The target was a transcription regulator AsnC/Lrp ligand binding domain-containing protein from Raineyella, or possibly one domain of it: MVGTAEAGATQVAAAQVEAYVLVQTEVGRSEEVTAAIRSIAGVVHADGVTGPYDVIVRAHATDMMALGRLIRAVQEVDGIARTVTCPVMAE

The starting design was a minibinder of 92 residues: STVDDYEFFLDFMEETFLDEKVIDYIVKNSSVRMLKYYLKNYQGFLSTFNSGVAELEKEDPNIPEDLLKRRDEIIARFKDAIKRFKEQIAAN

A model of the two together, with the target as the first chain:
């Protein structure tokens, strides 16, 4: 049941890779985009922010392929103008 | 399909890790300590890329030749970034 309603809470077991996604939305759509992103499996949290971006997303996945699929799902949310993906580097 | 996943994975790895402006900035502006950190991480990214494409190639032996060529080009770009990091470390 990947990708159901509790995205930020249900996909943490065995997480191996993480990224932040910086999201710029269409004017006035930040709140709805934030809510839509929060529903995606693998999103740890999504916050509306001030600055040059409107939403900052923290996401995790079991591997890089799964992370890529999650990033694609974020990018497909209606109301997004652009995204920048910032992988979390390993020590 | 496996072919669609393959093409997406190539796009994702290239866009995320192989932006030449970002690599150029890293090489030109990082301390030796940071270059060693990037070197280790890029070696890991190349390893992950090789493993990911190998897994998909095992699932579908009919990956189109143009995508296999892109795979090889992406591997070469990872190796070039790693080489640049090593060269800059040695120069300092």
């Amino acid at each position: 049941m990947v990708g159901t309603a509790e995205a930020g809470a249900t996909q943490v077991a065995a997480a191996q890779v993480e990224a932040y996604v910086l999201v710029q939305t269409e004017v006035g759509r930040s709140e709805e985009v934030t809510a839509a992103i929060r529903s995606i499996a693998g999103v740890v949290h999504a916050d509306g922010v001030t600055g040059p971006y409107d939403v900052i997303v923290r996401a995790h996945a079991t591997d890089m392929m799964a992370l890529g699929r999650l990033i694609r799902a974020v990018q497909e949310v209606d109301g997004i103008a652009r995204t920048v993906t910032c992988p979390v580097m390993a020590e | 399909s496996t072919v669609d996943d393959y093409e997406f994975f190539l796009d994702f790895m290239e866009e995320t890790f192989l932006d030449e402006k970002v690599i150029d900035y890293i090489v030109k502006n990082s301390s030796v300590r940071m270059l060693k950190y990037y070197l280790k991480n890029y070696q890991g990214f190349l390893s992950t890329f090789n493993s990911g494409v190998a897994e998909l190639e095992k699932e579908d032996p009919n990956i189109p030749e143009d995508l296999l060529k892109r795979r090889d080009e992406i591997i070469a770009r990872f190796k070039d970034a790693i080489k640049r990091f090593k060269e800059q470390i040695a120069a300092n």

The site comprised a target helix running from M64 to Q75, a strand carrying T85 and P87, and the terminal loop of M89, A90 and E91. Binder helix 1 lay against the target helix and reached the strand, while binder helix 3 met both the loop and target M64 and M65. All structures and binding effects described here were computed, not measured. Each step made a mutation in the parent sequence, meaning the best design up to that point, and was judged against it.

The first step was N41V, in binder helix 3. The asparagine rested against target M89 and A90 and hydrogen-bonded to the A90 backbone. The predicted effect was negative. The valine variant could not be placed reliably on the target, so its contacts were unknown. A valine side chain cannot form hydrogen bonds, and it may have suited the loop's exposed backbone less well than the amide did.

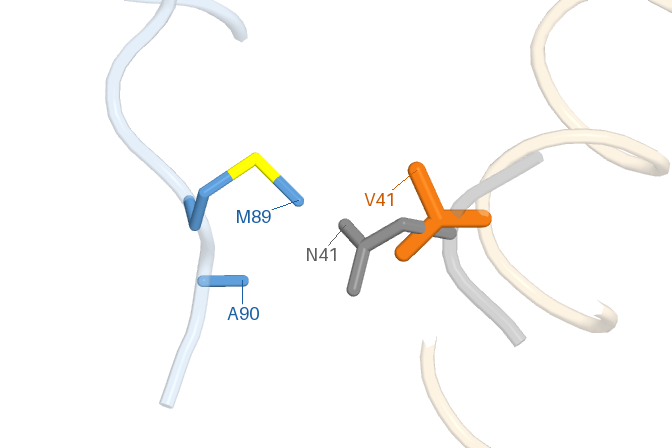
N41V near target M89 and A90, with the old side chain in gray, the new one in orange and target residues in blue. Each close-up shows one of several predicted models, with close polar atoms joined by dashes; the discussion ignores those that don't recur across predictions.

In binder helix 1, F9R replaced a phenylalanine that lay against target M65. By the model, this variant was far less likely to bind. No dependable structure of the complex emerged, but a charged side chain was probably a poor substitute for a ring beside nonpolar methionine.

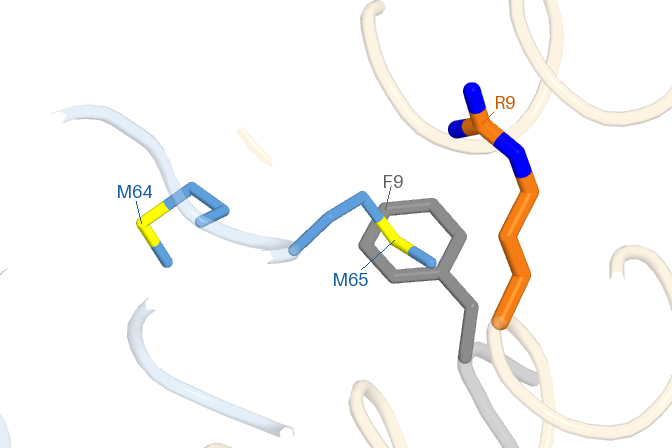
F9R, shown with target M64 and M65.

K83R exchanged one positive residue for another in binder helix 4, where the lysine had no lasting contact with the target. The prediction was essentially unchanged, and the parent sequence was kept. Arginine did not engage the target either, which likely explains the indifference.

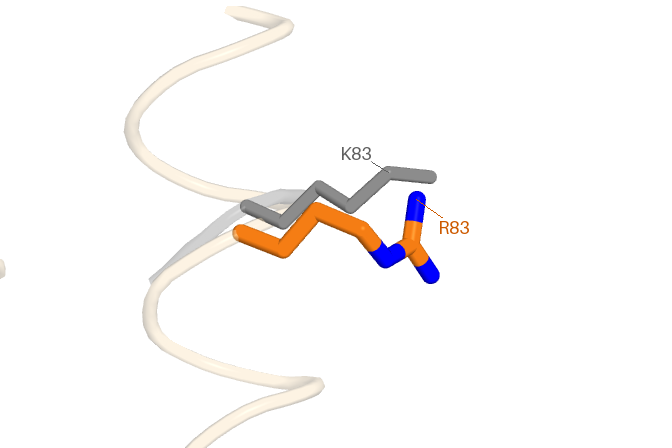
K83R, with no target residue near enough to be drawn.

F12Y added a hydroxyl to a binder ring nestled among target M64, L67, G68 and I71. The result was a far poorer predicted binder, with no trustworthy placement on the target. A buried hydroxyl needs both room and a hydrogen-bond partner, and this nonpolar patch may have offered neither.

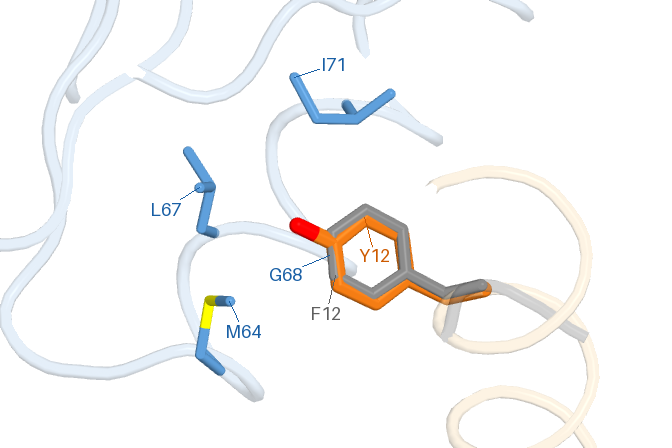
F12Y among target M64, L67, G68 and I71.

Next came M13W, at a binder methionine that touched target M64. The predicted effect was strongly negative. The bound arrangement was too uncertain to interpret, though a rigid indole could plausibly have crowded a space that a flexible methionine fitted.

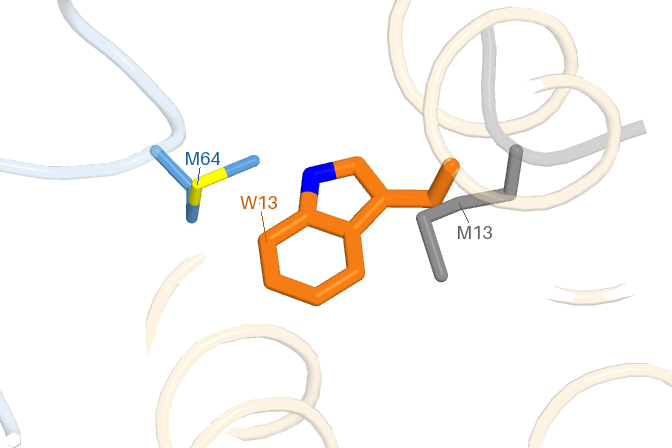
M13W beside target M64.

F12Q put a polar amide in place of the binder ring that covered target M64, L67, G68 and I71. The model rated it much less likely to bind and gave no reliable complex. Taken with F12Y, this suggested that the patch favored a wholly nonpolar side chain, since a polar group fared badly with or without a ring.

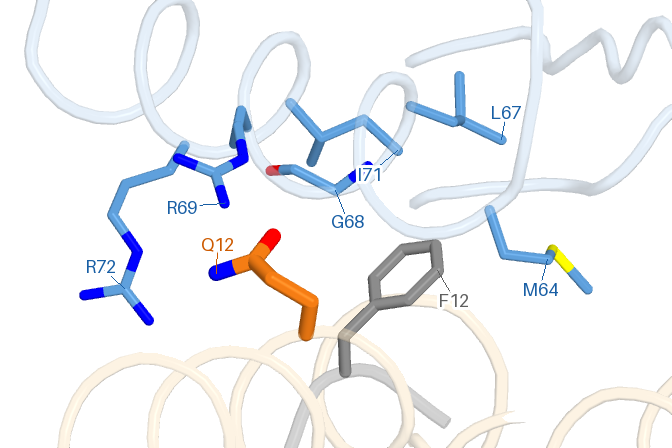
F12Q with target M64, L67, G68, R69, I71 and R72.

In binder helix 3, F45Y altered a phenylalanine that only grazed target M89. This was a far better predicted binder, and it became the parent sequence. The tyrosine settled against target M64, already a partner of binder F12, M13, F17 and T48. Fuller enclosure of that methionine may have been the benefit, although the contacts showed no specific role for the hydroxyl. The same substitution had thus produced opposite outcomes at binder positions 12 and 45.

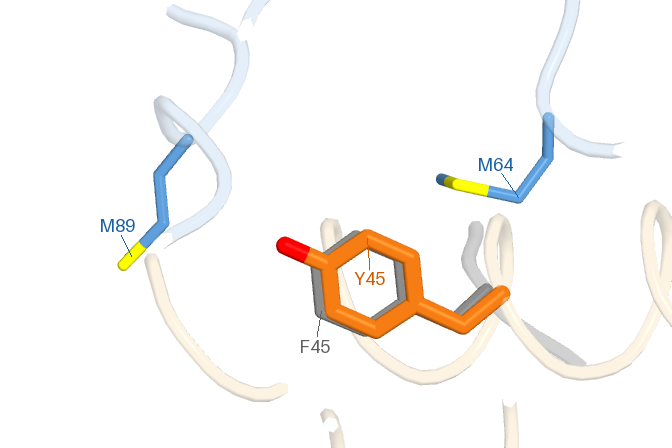
F45Y, shown with target M64 and M89.

With Y45 in place, F9L swapped the binder ring on target M65 for a smaller, branched hydrocarbon. The predicted effect was large and negative. Leucine still reached M65, but binder L56 no longer did. Nonpolar character alone was apparently insufficient, and the ring may have helped hold M65 where both binder helices could meet it.

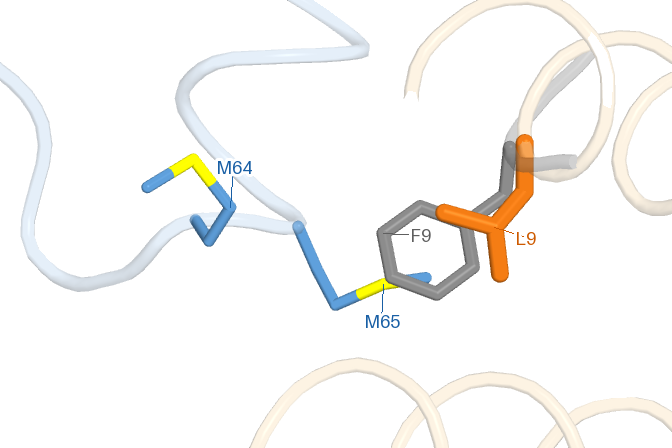
F9L next to target M64 and M65.

M13W was then tried in the Y45 background, again replacing a binder methionine in contact with target M64. The variant was far less likely to bind, by the model. Tryptophan touched M64, while binder Y45 lost its contact with that residue. The larger side chain seemed to compete with a neighbor for the same methionine.

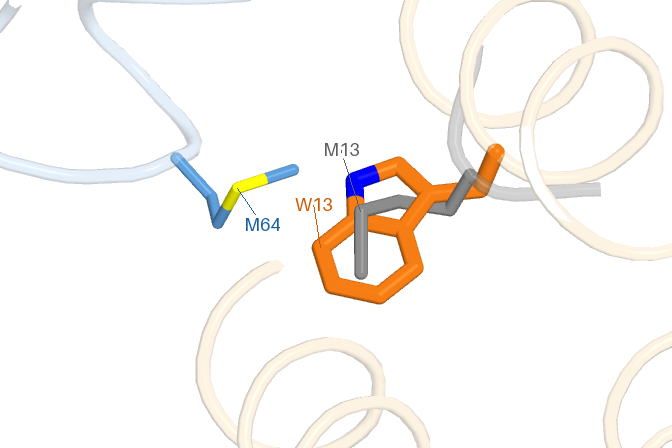
M13W in the Y45 background, with target M64.

Y37L changed a tyrosine in binder helix 3 that, in this parent sequence, lay along target M89, A90 and E91. The predicted effect was positive, and the mutation was carried forward with F45Y. Leucine kept M89 and E91 as partners but not A90. The contacts did not explain the gain; perhaps a compact side chain let the loop settle more comfortably.

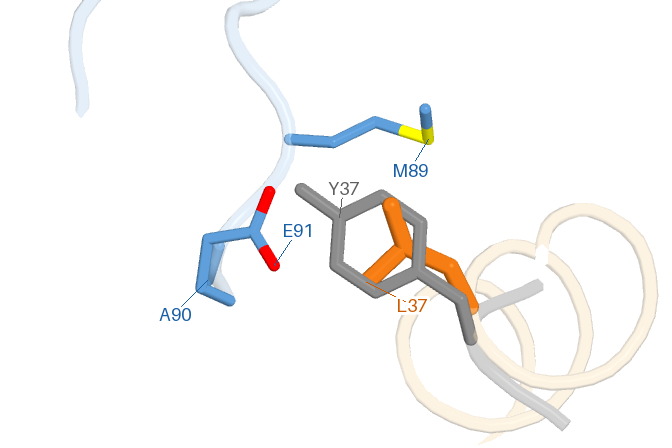
Y37L alongside target M89, A90 and E91.

Back in binder helix 1, F8L replaced a ring resting on target G68 and R72. The model found this variant more likely to bind, so L8 joined the parent sequence. Leucine retained those contacts and added target R69. Elsewhere, binder F9 gained contact with target M64, and binder D5 lost a salt bridge it had been making to target R72. Glycine leaves a shallow hollow on a helix, and leucine may have fitted the one at G68 in a way that seated helix 1 better.

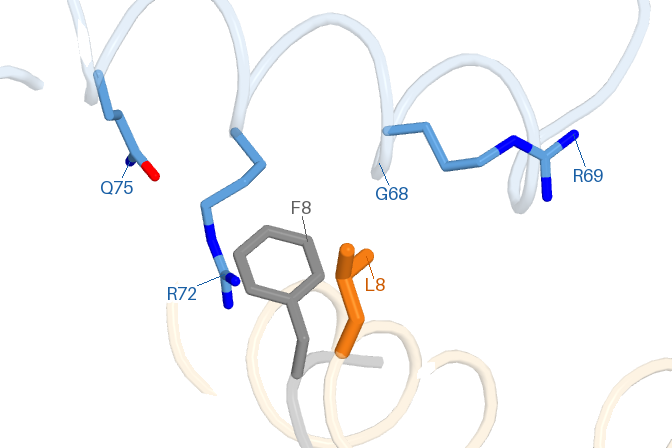
F8L with target G68, R69, R72 and Q75.

N41R introduced a long, charged side chain where the binder's asparagine touched target M89 and hydrogen-bonded to the A90 backbone. It gave a much poorer predicted binder. Arginine preserved both interactions, but target E91 lost its contact with binder L37 and its backbone hydrogen bond with binder K40. The extra length probably displaced the end of the loop, showing how a mutation can keep its own contacts while disturbing those nearby.

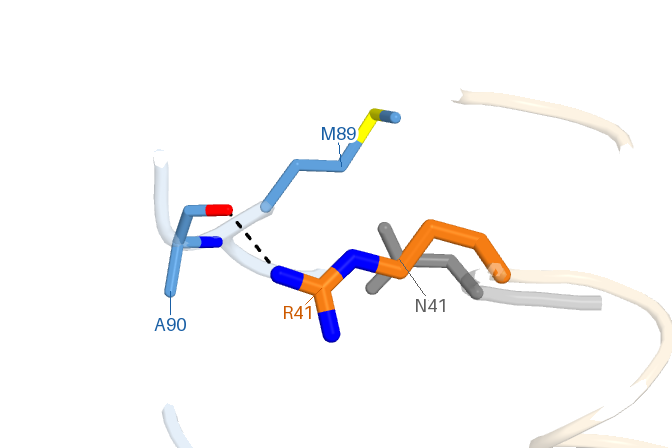
N41R near target M89 and A90.

G52F placed a ring in binder helix 3, where glycine had scarcely reached target M65. The predicted effect was about neutral, and the glycine stayed. Phenylalanine met target D63 and M65, and binder D5 formed a salt bridge with target R69. These additions brought no evident benefit, possibly because covering the charged D63 with a nonpolar ring carried a cost.

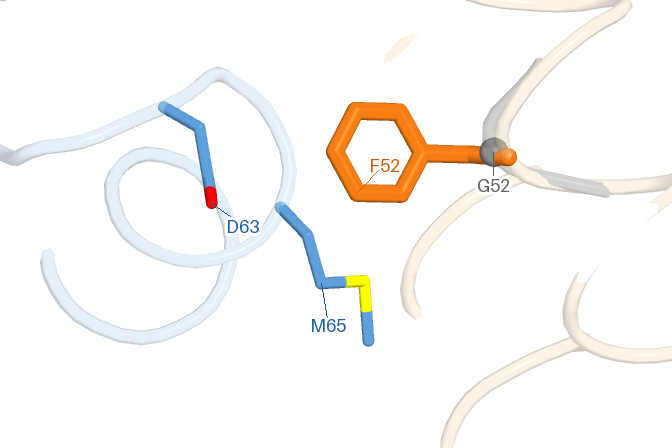
G52F beside target D63 and M65.

F9M substituted a flexible chain for the binder ring that now spanned target M64 and M65. By the model, binding became less likely. Methionine held only M65, while binder M13 lost target M64 and binder L56 lost target M65. A salt bridge gained between binder D5 and target R69 did not compensate. Together with the arginine and leucine results, this pointed to a need for phenylalanine's broad, rigid face.

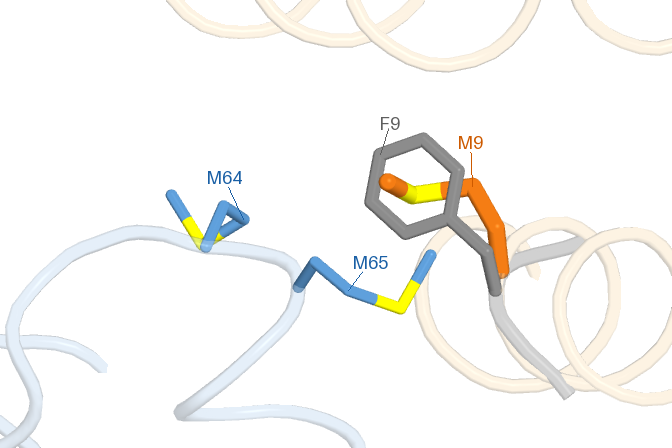
F9M, shown with target M64 and M65.

In N41L, a nonpolar side chain of similar size replaced the binder amide that contacted target M89 and bonded to the A90 backbone. The predicted effect was sharply negative. Leucine stayed against M89, but the bond to A90 disappeared, as did the one from binder K40 to the target E91 backbone. Across valine, arginine and leucine, the simplest reading was that position 41 needed to be both short and able to hydrogen-bond.

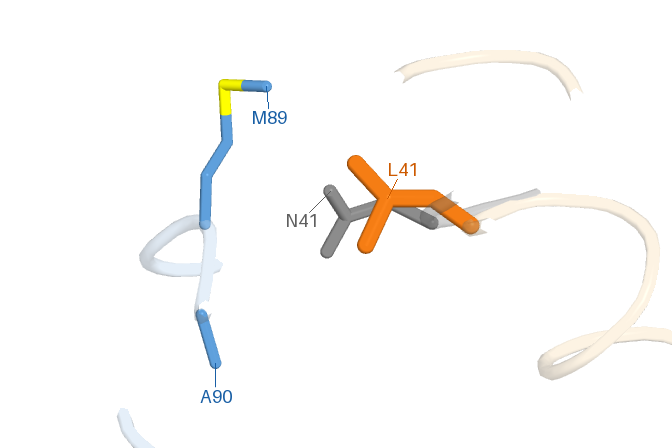
N41L next to target M89 and A90.

E15D shortened an acidic residue in binder helix 1 that just brushed target Q75. The variant was about as likely to bind as the parent sequence, by the model, and was not adopted. Aspartate made no persistent contact with the target, suggesting that the glancing one had contributed little.

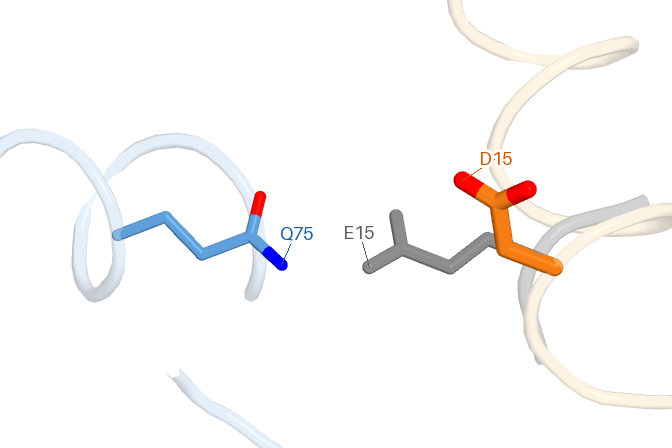
E15D with target Q75.

D11E lengthened a binder aspartate that formed a salt bridge with target R72. Predicted binding stayed about level, leaving the parent sequence in place. Glutamate maintained the bridge, although binder L8 lost touch with target G68. Arginine's flexibility may have allowed it to pair with an acid of either length.

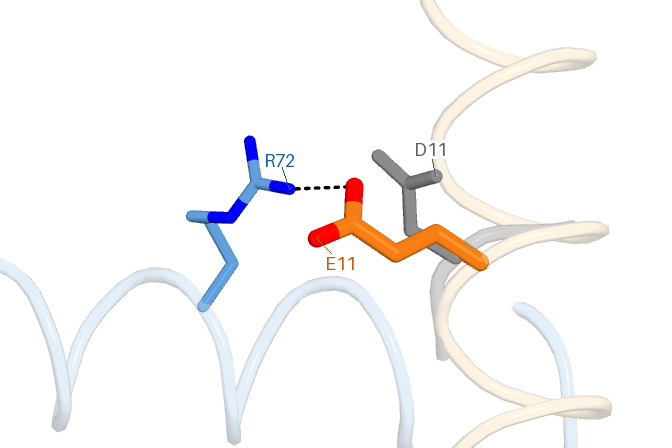
D11E beside target R72.

The best design overall carried F8L/Y37L/F45Y and was a far better predicted binder than the start, with a confidently modelled interface: STVDDYELFLDFMEETFLDEKVIDYIVKNSSVRMLKLYLKNYQGYLSTFNSGVAELEKEDPNIPEDLLKRRDEIIARFKDAIKRFKEQIAAN

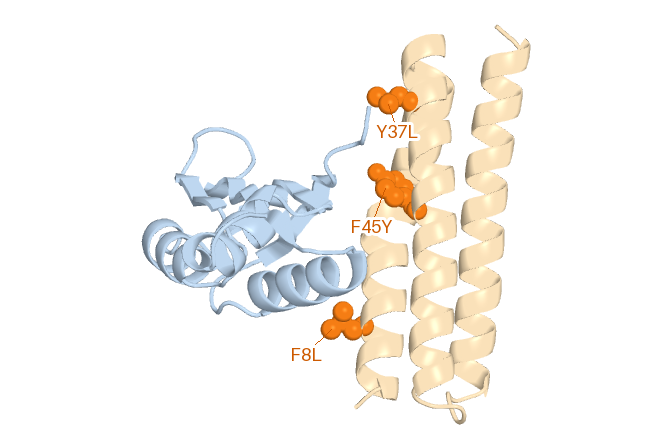
The whole final complex, with the target in pale blue, the binder in pale orange and the F8L/Y37L/F45Y side chains as orange spheres.

For this target, the predictions favored a closely fitted, mostly nonpolar surface around target M64 and M65. On the binder, that meant phenylalanine at 9 across both methionines, phenylalanine at 12 against the target helix, flexible methionine at 13, and tyrosine at 45, which gave the largest predicted gain. Binder F17, T48 and L56 completed this surface and T16 met the target strand, though none of these was varied. Near target G68 and R72, the model preferred leucine to phenylalanine at binder position 8 and accepted either acid at 11. Along the target loop, it favored leucine at 37 and asparagine at 41, with binder Y38 against target M89 and binder K40 and N41 bonding to the loop's backbone.

The predictions argued against polar groups at binder position 12, loss of the ring at 9, tryptophan at 13, and long or nonpolar side chains at 41. They gave little reason to add bulk at 52 or to make conservative swaps at 15 and 83.